Designing a minibinder against a Bacillus group-specific protein

The target is a group-specific protein from Bacillus, possibly a single domain of it: MFKKIILSSTILLGTLGITTLSFPELSLTKAEAAINDAKIQKVKVAGKDYENGTDVPAYMTGSFSMVGDKGVTYTIKQYEFNKVIGTTNVTTKGLSSPVVFSMPITEGNKYEVTYNGRVISTFVVRGH

The starting design is a minibinder of 64 residues: GLELPDADPSKKPDPEYLKEVKKEIKRLRKEDPENFHKKMVALFNEYYLKTGVPLSRAQIFAPN

Predicted structure:
Amino acid sequence: MFKKIILSSTILLGTLGITTLSFPELSLTKAEAAINDAKIQKVKVAGKDYENGTDVPAYMTGSFSMVGDKGVTYTIKQYEFNKVIGTTNVTTKGLSSPVVFSMPITEGNKYEVTYNGRVISTFVVRGH
Amino acid sequence: GLELPDADPSKKPDPEYLKEVKKEIKRLRKEDPENFHKKMVALFNEYYLKTGVPLSRAQIFAPN
Repeated sequence: MFKKIILSSTILLGTLGITTLSFPELSLTKAEAAINDAKIQKVKVAGKDYENGTDVPAYMTGSFSMVGDKGVTYTIKQYEFNKVIGTTNVTTKGLSSPVVFSMPITEGNKYEVTYNGRVISTFVVRGH
Repeated sequence: GLELPDADPSKKPDPEYLKEVKKEIKRLRKEDPENFHKKMVALFNEYYLKTGVPLSRAQIFAPN
């Protein structure tokens, strides 16, 4: 006997909009899992790469390498202490295809990778 | 945004330029506090682009 779930899903896909019988939880969970793997991997400043949580040259432009789900646009929020001092949007090319974006580094910063207002991951540097 | 070039080990610090940068930082903090962070970044980037050597906070805030 075929599994009920498979048969029901096939029938629902054939009936446009009438019964949103659903596995929306399964679809949403899968989409969230793919989105949740986004992160800033490193920042380059003055020709040198720096890892998350390290001391970096202050008041310089940083070139951040980021991965995320293919075609997804994340909002990066830059904090100094508890205040947002900058934002940018980054559209990623897949978890194995880093993209580069630029943001300044000040006294010490947290960069939150966000999607629809939800914090996905953080990258922290201390300016010196 | 702009990406900075790699450091140039053949270039050297510029003490006279550092004096001008320190003077401008004092002016900006007093006269344009709203844009201070942005203009600080511009000054530090410009010093690096011209001299090949990044500034540190210690150099800027040292008493002499």

All structures and binding outcomes here come from computation, and none is measured.

The site combines strands and loops. Target Y59 and M60 form a largely hydrophobic loop patch that leads into a strand at T61. Around it lie target A46, G47, E107 and H128, along with the strand residues S63, E80, S102 and P104.

The starting binder covers the patch with M40, V41, F44, N45 and Y48 of helix 2, while H37 on the same helix reaches target E80. The binder's N-terminal loop and R57 of helix 3 supply further contacts. Each candidate is made from and compared with the working design, meaning the best so far.

1. Does binding rise after L2I? No, it is predicted to stay about flat. In the binder's N-terminal loop, L2 uses its backbone to hydrogen-bond with target S102, whereas I2 only grazes target T61 and S102. Binder R57 meanwhile gains a backbone hydrogen bond with target H128, which may offset the loss. The starting sequence remains the working design.

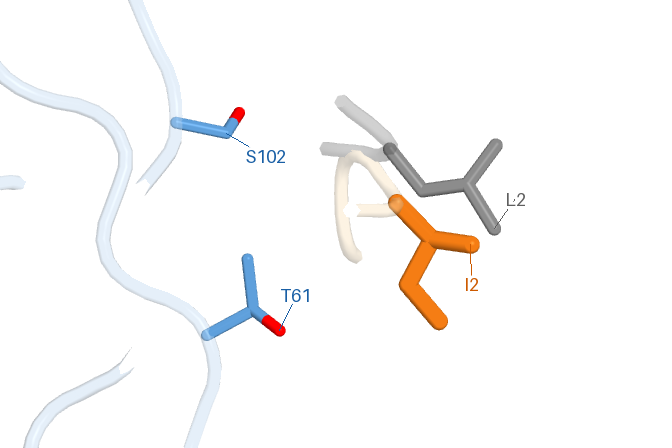
L2I is shown with the old side chain in gray, the new one in orange, and target T61 and S102 in blue. In every panel, a dashed line is a polar contact in that particular model; only those that persist from model to model count as bonds in the text.

2. If F44T were made, would binding suffer? No, predicted binding would improve. F44 in helix 2 rests against target Y59, while the smaller T44 hydrogen-bonds to that residue's backbone. Binder L55 gains a backbone hydrogen bond with target Y59, and binder I60 and V41 gain packing, though N45 and R57 lose some. A small polar side chain probably lets the target loop settle closer while satisfying its backbone. F44T is carried forward.

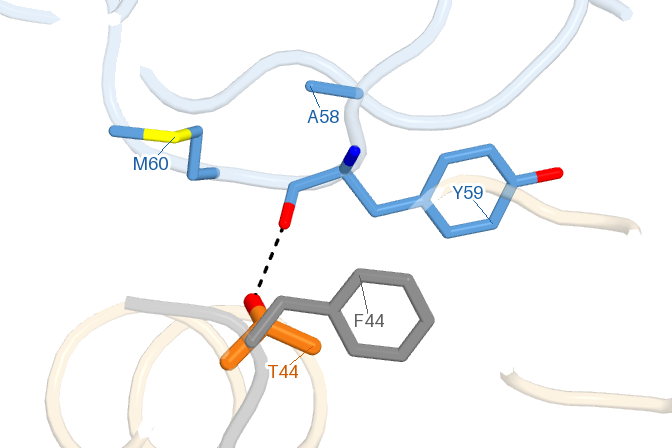
F44T is shown with target A58, Y59 and M60.

3. Do N45D, R57S and F61Y together cost us anything in binding? No, the candidate gains binding in the model. In helix 2, D45 keeps the hydrogen bonds to target T61 and adds packing against target M60 and T61. In helix 3, S57 gives up arginine's salt bridge with target E107 but hydrogen-bonds to the backbone of target H128. Binder position 61 only brushes target Y59 with either ring. This comparison cannot divide the credit, and all three changes enter the working design.

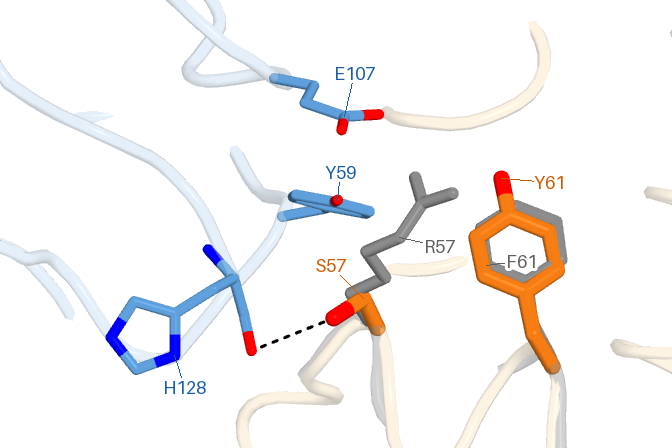
R57S and F61Y are shown with target Y59, E107 and H128.

4. What is the binding consequence of combining L2E, H37Q and D45A? Predicted binding is greatly reduced, and the binder cannot be placed reliably. In the working design, L2 hydrogen-bonds to target S102, H37 to target E80, and D45 to target T61. Alanine cannot replace aspartate's side-chain bonds, which is one plausible cause, but any of the changes could contribute. None is kept.

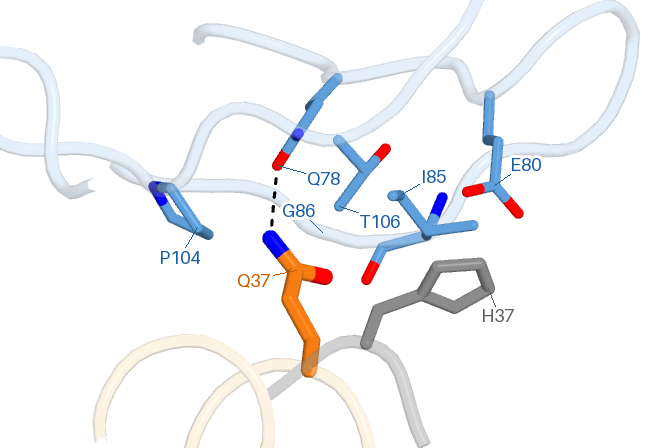
H37Q is shown with target residues including E80, I85 and T106.

5. Is L55V likely to make the binder stickier? No, it is predicted to be less sticky. The loop residue L55 shares a backbone hydrogen bond with target Y59, while V55 hardly reaches target A58 and Y59. New contacts from binder Y61 to target Y59 and E107 do not compensate. Valine branches close to the backbone and may suit this loop's shape less well, so L55 stays.

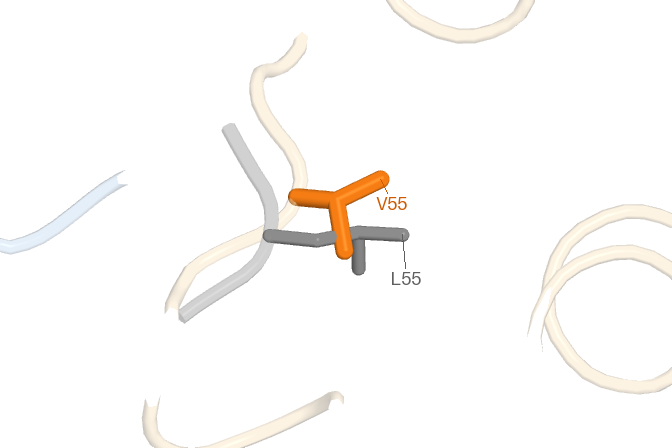
L55V is shown with no target residue near enough to draw.

6. Does binding rise after L4V, D6A and S56L? No, it falls steeply in the prediction, which offers no dependable bound arrangement. Binder L4 had rested on target M60 and T61, D6 had formed a salt bridge with target K44, and S56 had made only glancing contact. Shortening the leucine and removing the charge may loosen the N-terminal loop, although S56L could also matter. The working design stands.

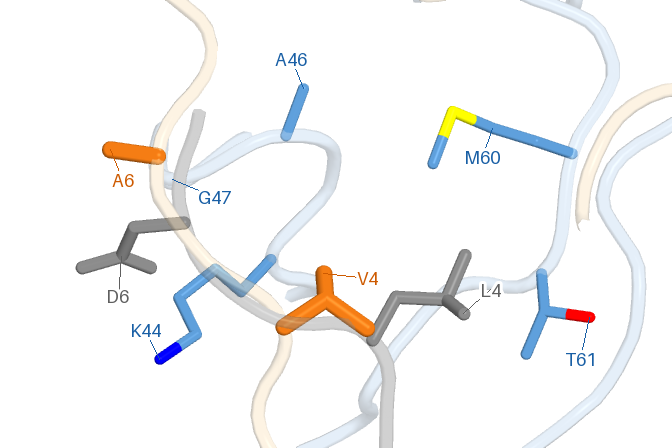
L4V and D6A are laid onto the earlier design's pose, beside target K44, G47, M60 and T61.

7. If T44L were made, would binding suffer? Yes, modelled binding would suffer badly. L44 packs against target Y59 but has no hydroxyl to bond with its backbone, and a new backbone bond between binder A7 and target A46 does not make up for it. Both leucine and phenylalanine fare worse than threonine here, suggesting that this spot rewards a small hydrogen-bonding group over hydrophobic bulk. T44 stays.

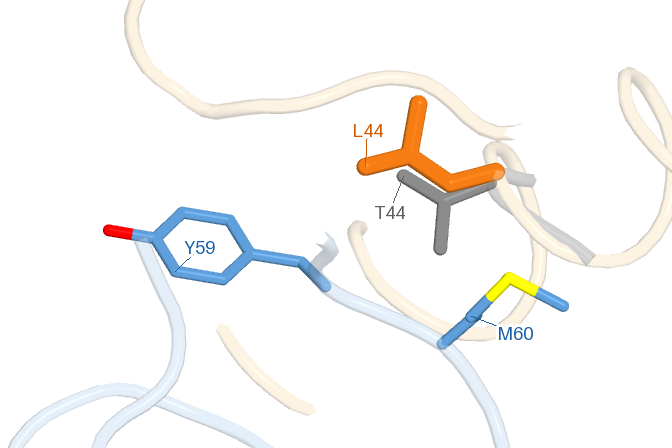
T44L is shown with target Y59 and M60.

8. Do G1L, A7M and Y48L cost us anything in binding? Yes, much of the predicted binding is lost, and the binder's position becomes uncertain. Binder G1 and A7 had only skimmed the target, whereas Y48 in helix 2 had lain against target A46 and M60. Losing that ring may be responsible, but so may the added bulk in the N-terminal loop. The candidate is dropped.

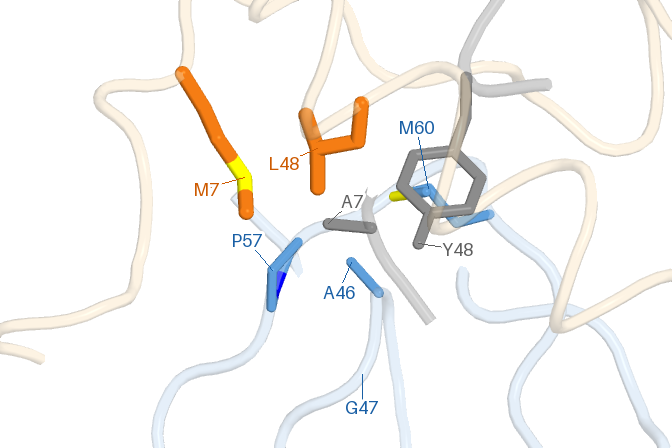
Y48L and A7M are shown with target A46, G47, P57 and M60.

9. What does pairing Y48F with L55V do to binding? It reduces predicted binding. F48 retains the packing against target A46 and M60, but binder D6 loses its salt bridge with target K44. V55 keeps the backbone bond with target Y59 this time, so losing that bond cannot explain both valine results. Because L55V alone also does worse, there is no clear evidence against phenylalanine itself. Neither change is kept.

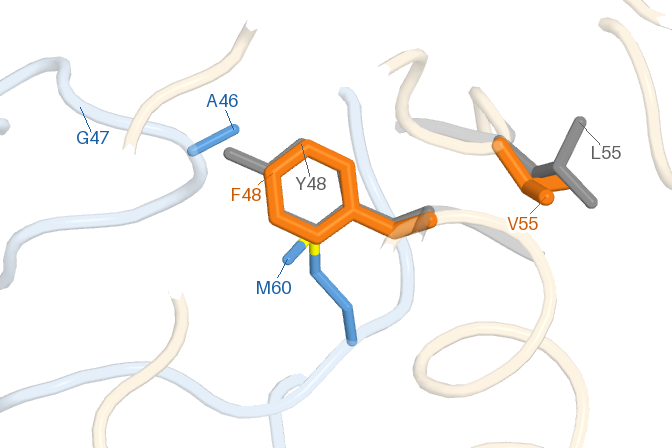
Y48F and L55V are shown with target A46, G47 and M60.

10. Are L4R, D6E and V41L likely to make the binder stickier? No, it is expected to be far less sticky, with no trustworthy placement on the target. Arginine brings a charge where L4 met target M60, glutamate lengthens the acid paired with target K44, and leucine enlarges a helix residue fitted against target M60, T61 and P104. Each could disturb the fit, and all are discarded.

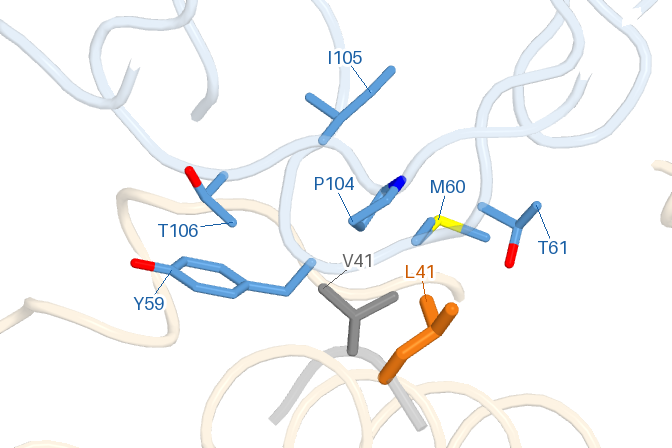
V41L is shown with target residues including M60, T61 and P104.

11. Does binding rise after L4Y alone? No, computed binding falls sharply. Binder L4 lies against target M60 and T61, while Y4 keeps only the contact with T61. Leucine's flexible, nonpolar shape probably fits beside the methionine better than a broad ring does. The candidates containing valine or arginine here agree with a preference for leucine, though they carry other changes. L4 remains.

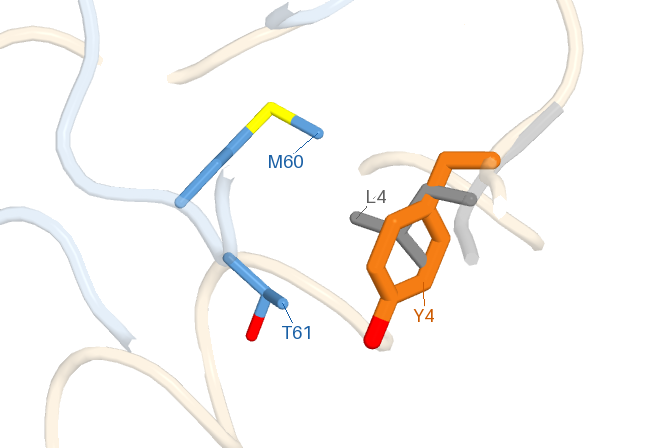
L4Y is shown with target M60 and T61.

12. If D45N were made, would binding suffer? Yes, predicted binding would suffer greatly. N45 still hydrogen-bonds to target T61 but no longer packs against it or target M60. Elsewhere some contacts appear and others vanish, including binder L55's backbone bond with target Y59. This reversal isolates one change from candidate 3 and shows that aspartate matters in the working design, perhaps because its charged group accepts hydrogen bonds more strongly. D45 is retained.

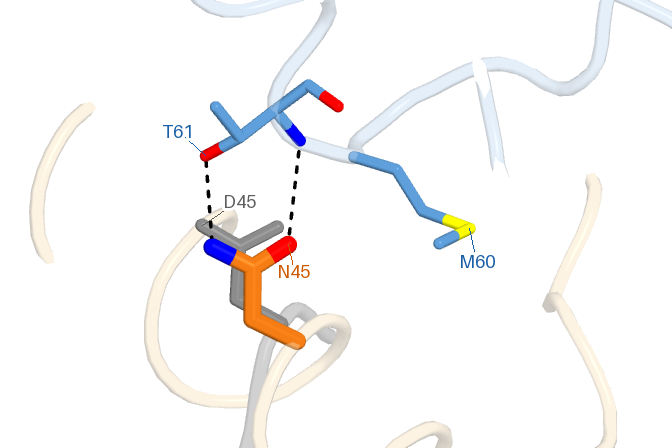
D45N is shown with target M60 and T61.

13. Does P54T cost us anything in binding? Yes, the predicted loss is large, and no convincing complex emerges. Binder P54 sits against target A46, in the loop just ahead of L55. Proline restricts the backbone, so it may hold this loop in the shape needed to pair with target Y59. The working design keeps P54.

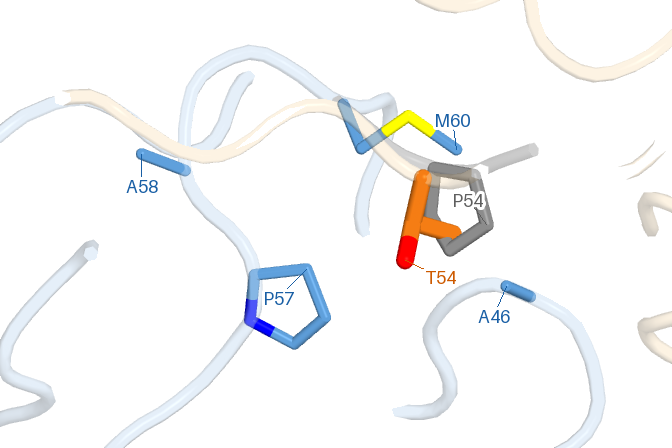
P54T is shown with target A46, P57, A58 and M60.

14. What is the binding consequence of H37K? Modelled binding is much reduced. Binder H37 hydrogen-bonds to target E80 and nestles against target I85 and T106. K37 forms salt bridges with target E80 and E107 but leaves target I85, while binder L55 and S57 lose contacts with target Y59. The compact ring appears to be worth more than added charge pairing, so H37 stays.

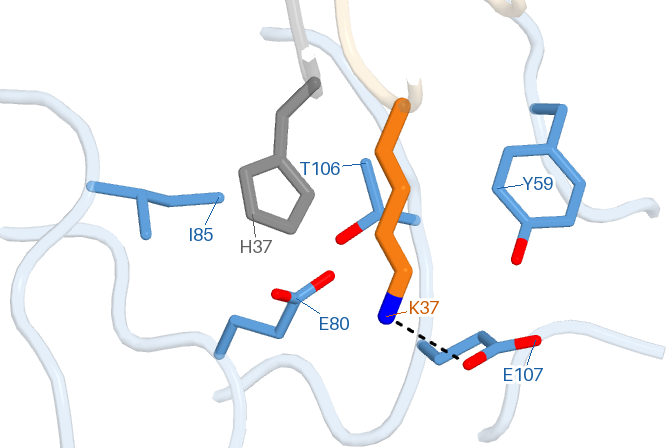
H37K is shown with target Y59, E80, I85, T106 and E107.

15. Are M40F, Y48W and S57L likely to make the binder stickier? No, the prediction is a far less sticky binder with no settled position. Before the changes, M40 touches target Y59 and T106, Y48 covers target A46 and M60, and S57 bonds to the backbone of target H128. Every replacement is larger, so crowding is plausible, but it cannot be traced to one position. None is carried forward.

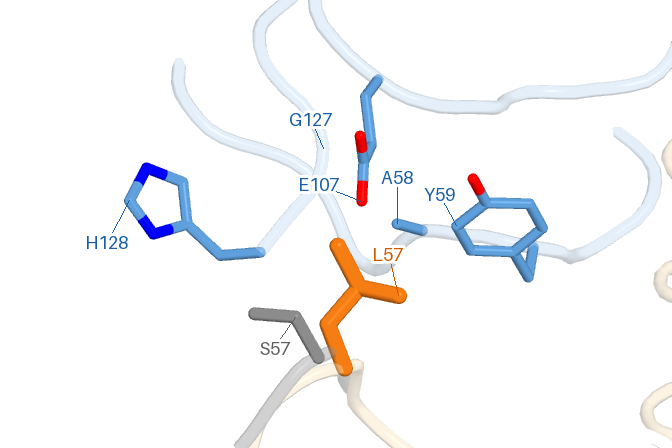
S57L is shown with target A58, Y59, E107, G127 and H128.

16. Does binding rise after A7P and V41T? Yes, predicted binding rises greatly. Binder P7 packs against target A46, which alanine had scarcely reached. T41 keeps valine's contacts with target M60, T61 and P104, while binder D45 loses its packing against target M60. Proline may stiffen the N-terminal loop, and threonine adds polarity with little change in shape, but their contributions are not separated. Both join the working design.

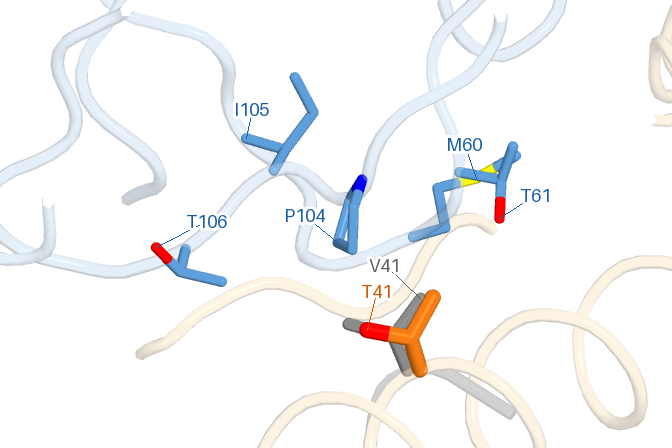
V41T is shown with target residues including M60, T61 and P104.

17. If D6Y and L55E were made, would binding suffer? Yes, computed binding would suffer severely, leaving no reliable picture of the complex. Tyrosine cannot reproduce the salt bridge from binder D6 to target K44. Glutamate puts a charge at the loop position whose backbone pairs with target Y59. Either could explain the decline, and neither is adopted.

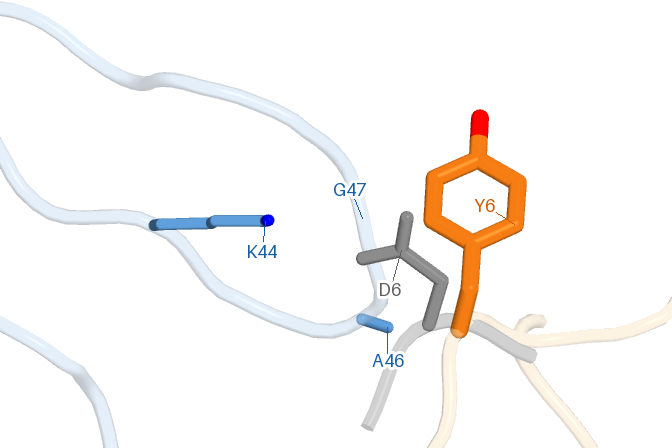
D6Y is laid onto the earlier design's pose, beside target K44, A46 and G47.

18. Does P7V cost us anything in binding? Yes, a great deal of predicted binding is lost. Binder V7 rests against target A46 just as P7 does, so the contacts do not explain the difference. Proline's constraint on the loop backbone is a possible reason, and P7 stays.

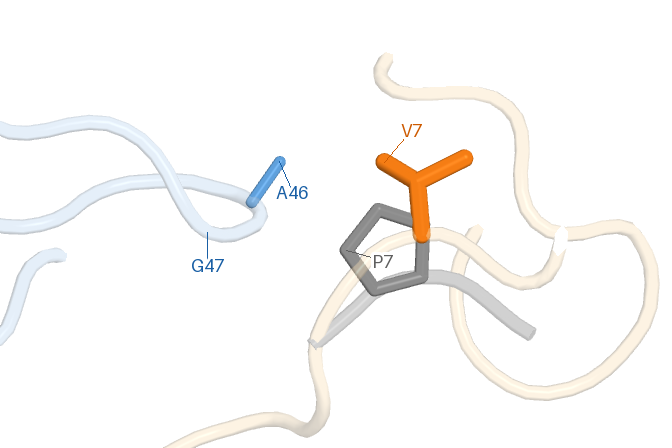
P7V is shown with target A46 and G47.

The best design overall is candidate 16, which carries A7P, V41T, F44T, N45D, R57S and F61Y. It is predicted to bind far better than the starting design, and its interface is modelled with confidence.

Its sequence is: GLELPDPDPSKKPDPEYLKEVKKEIKRLRKEDPENFHKKMTALTDEYYLKTGVPLSSAQIYAPN

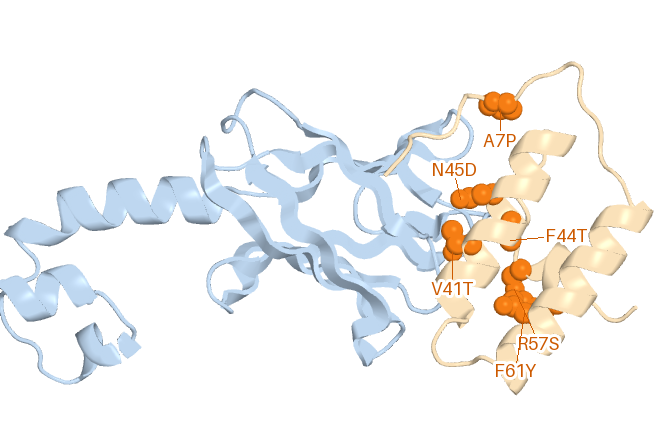
The whole final complex is shown with the target in pale blue, the binder in pale orange, and side chains that differ from the start as orange spheres.

The predictions favor a binder whose helix 2 meets target Y59, M60 and T61 with compact polar side chains. The clearest preferences are threonine at binder position 44, bonding to the backbone of target Y59, and aspartate at 45, bonding to target T61. Histidine at 37 is favored beside target E80 and I85. Binder M40, T41, Y48, S57 and I60 extend the interface, with a small branched residue at 41, a ring at 48 and a small polar residue at 57, though none of these is tested alone.

In the binder's loops, the predictions favor prolines at 7 and 54 against target A46, leucine at 4 beside target T61, and leucine at 55 along the backbone of target Y59. Aspartate at 6, paired with target K44, also looks worth keeping, although it is only ever changed alongside other residues. The models argue against hydrophobic bulk at 44, a neutral amide at 45, lysine at 37, tyrosine at 4, valine at 55, and replacing either proline.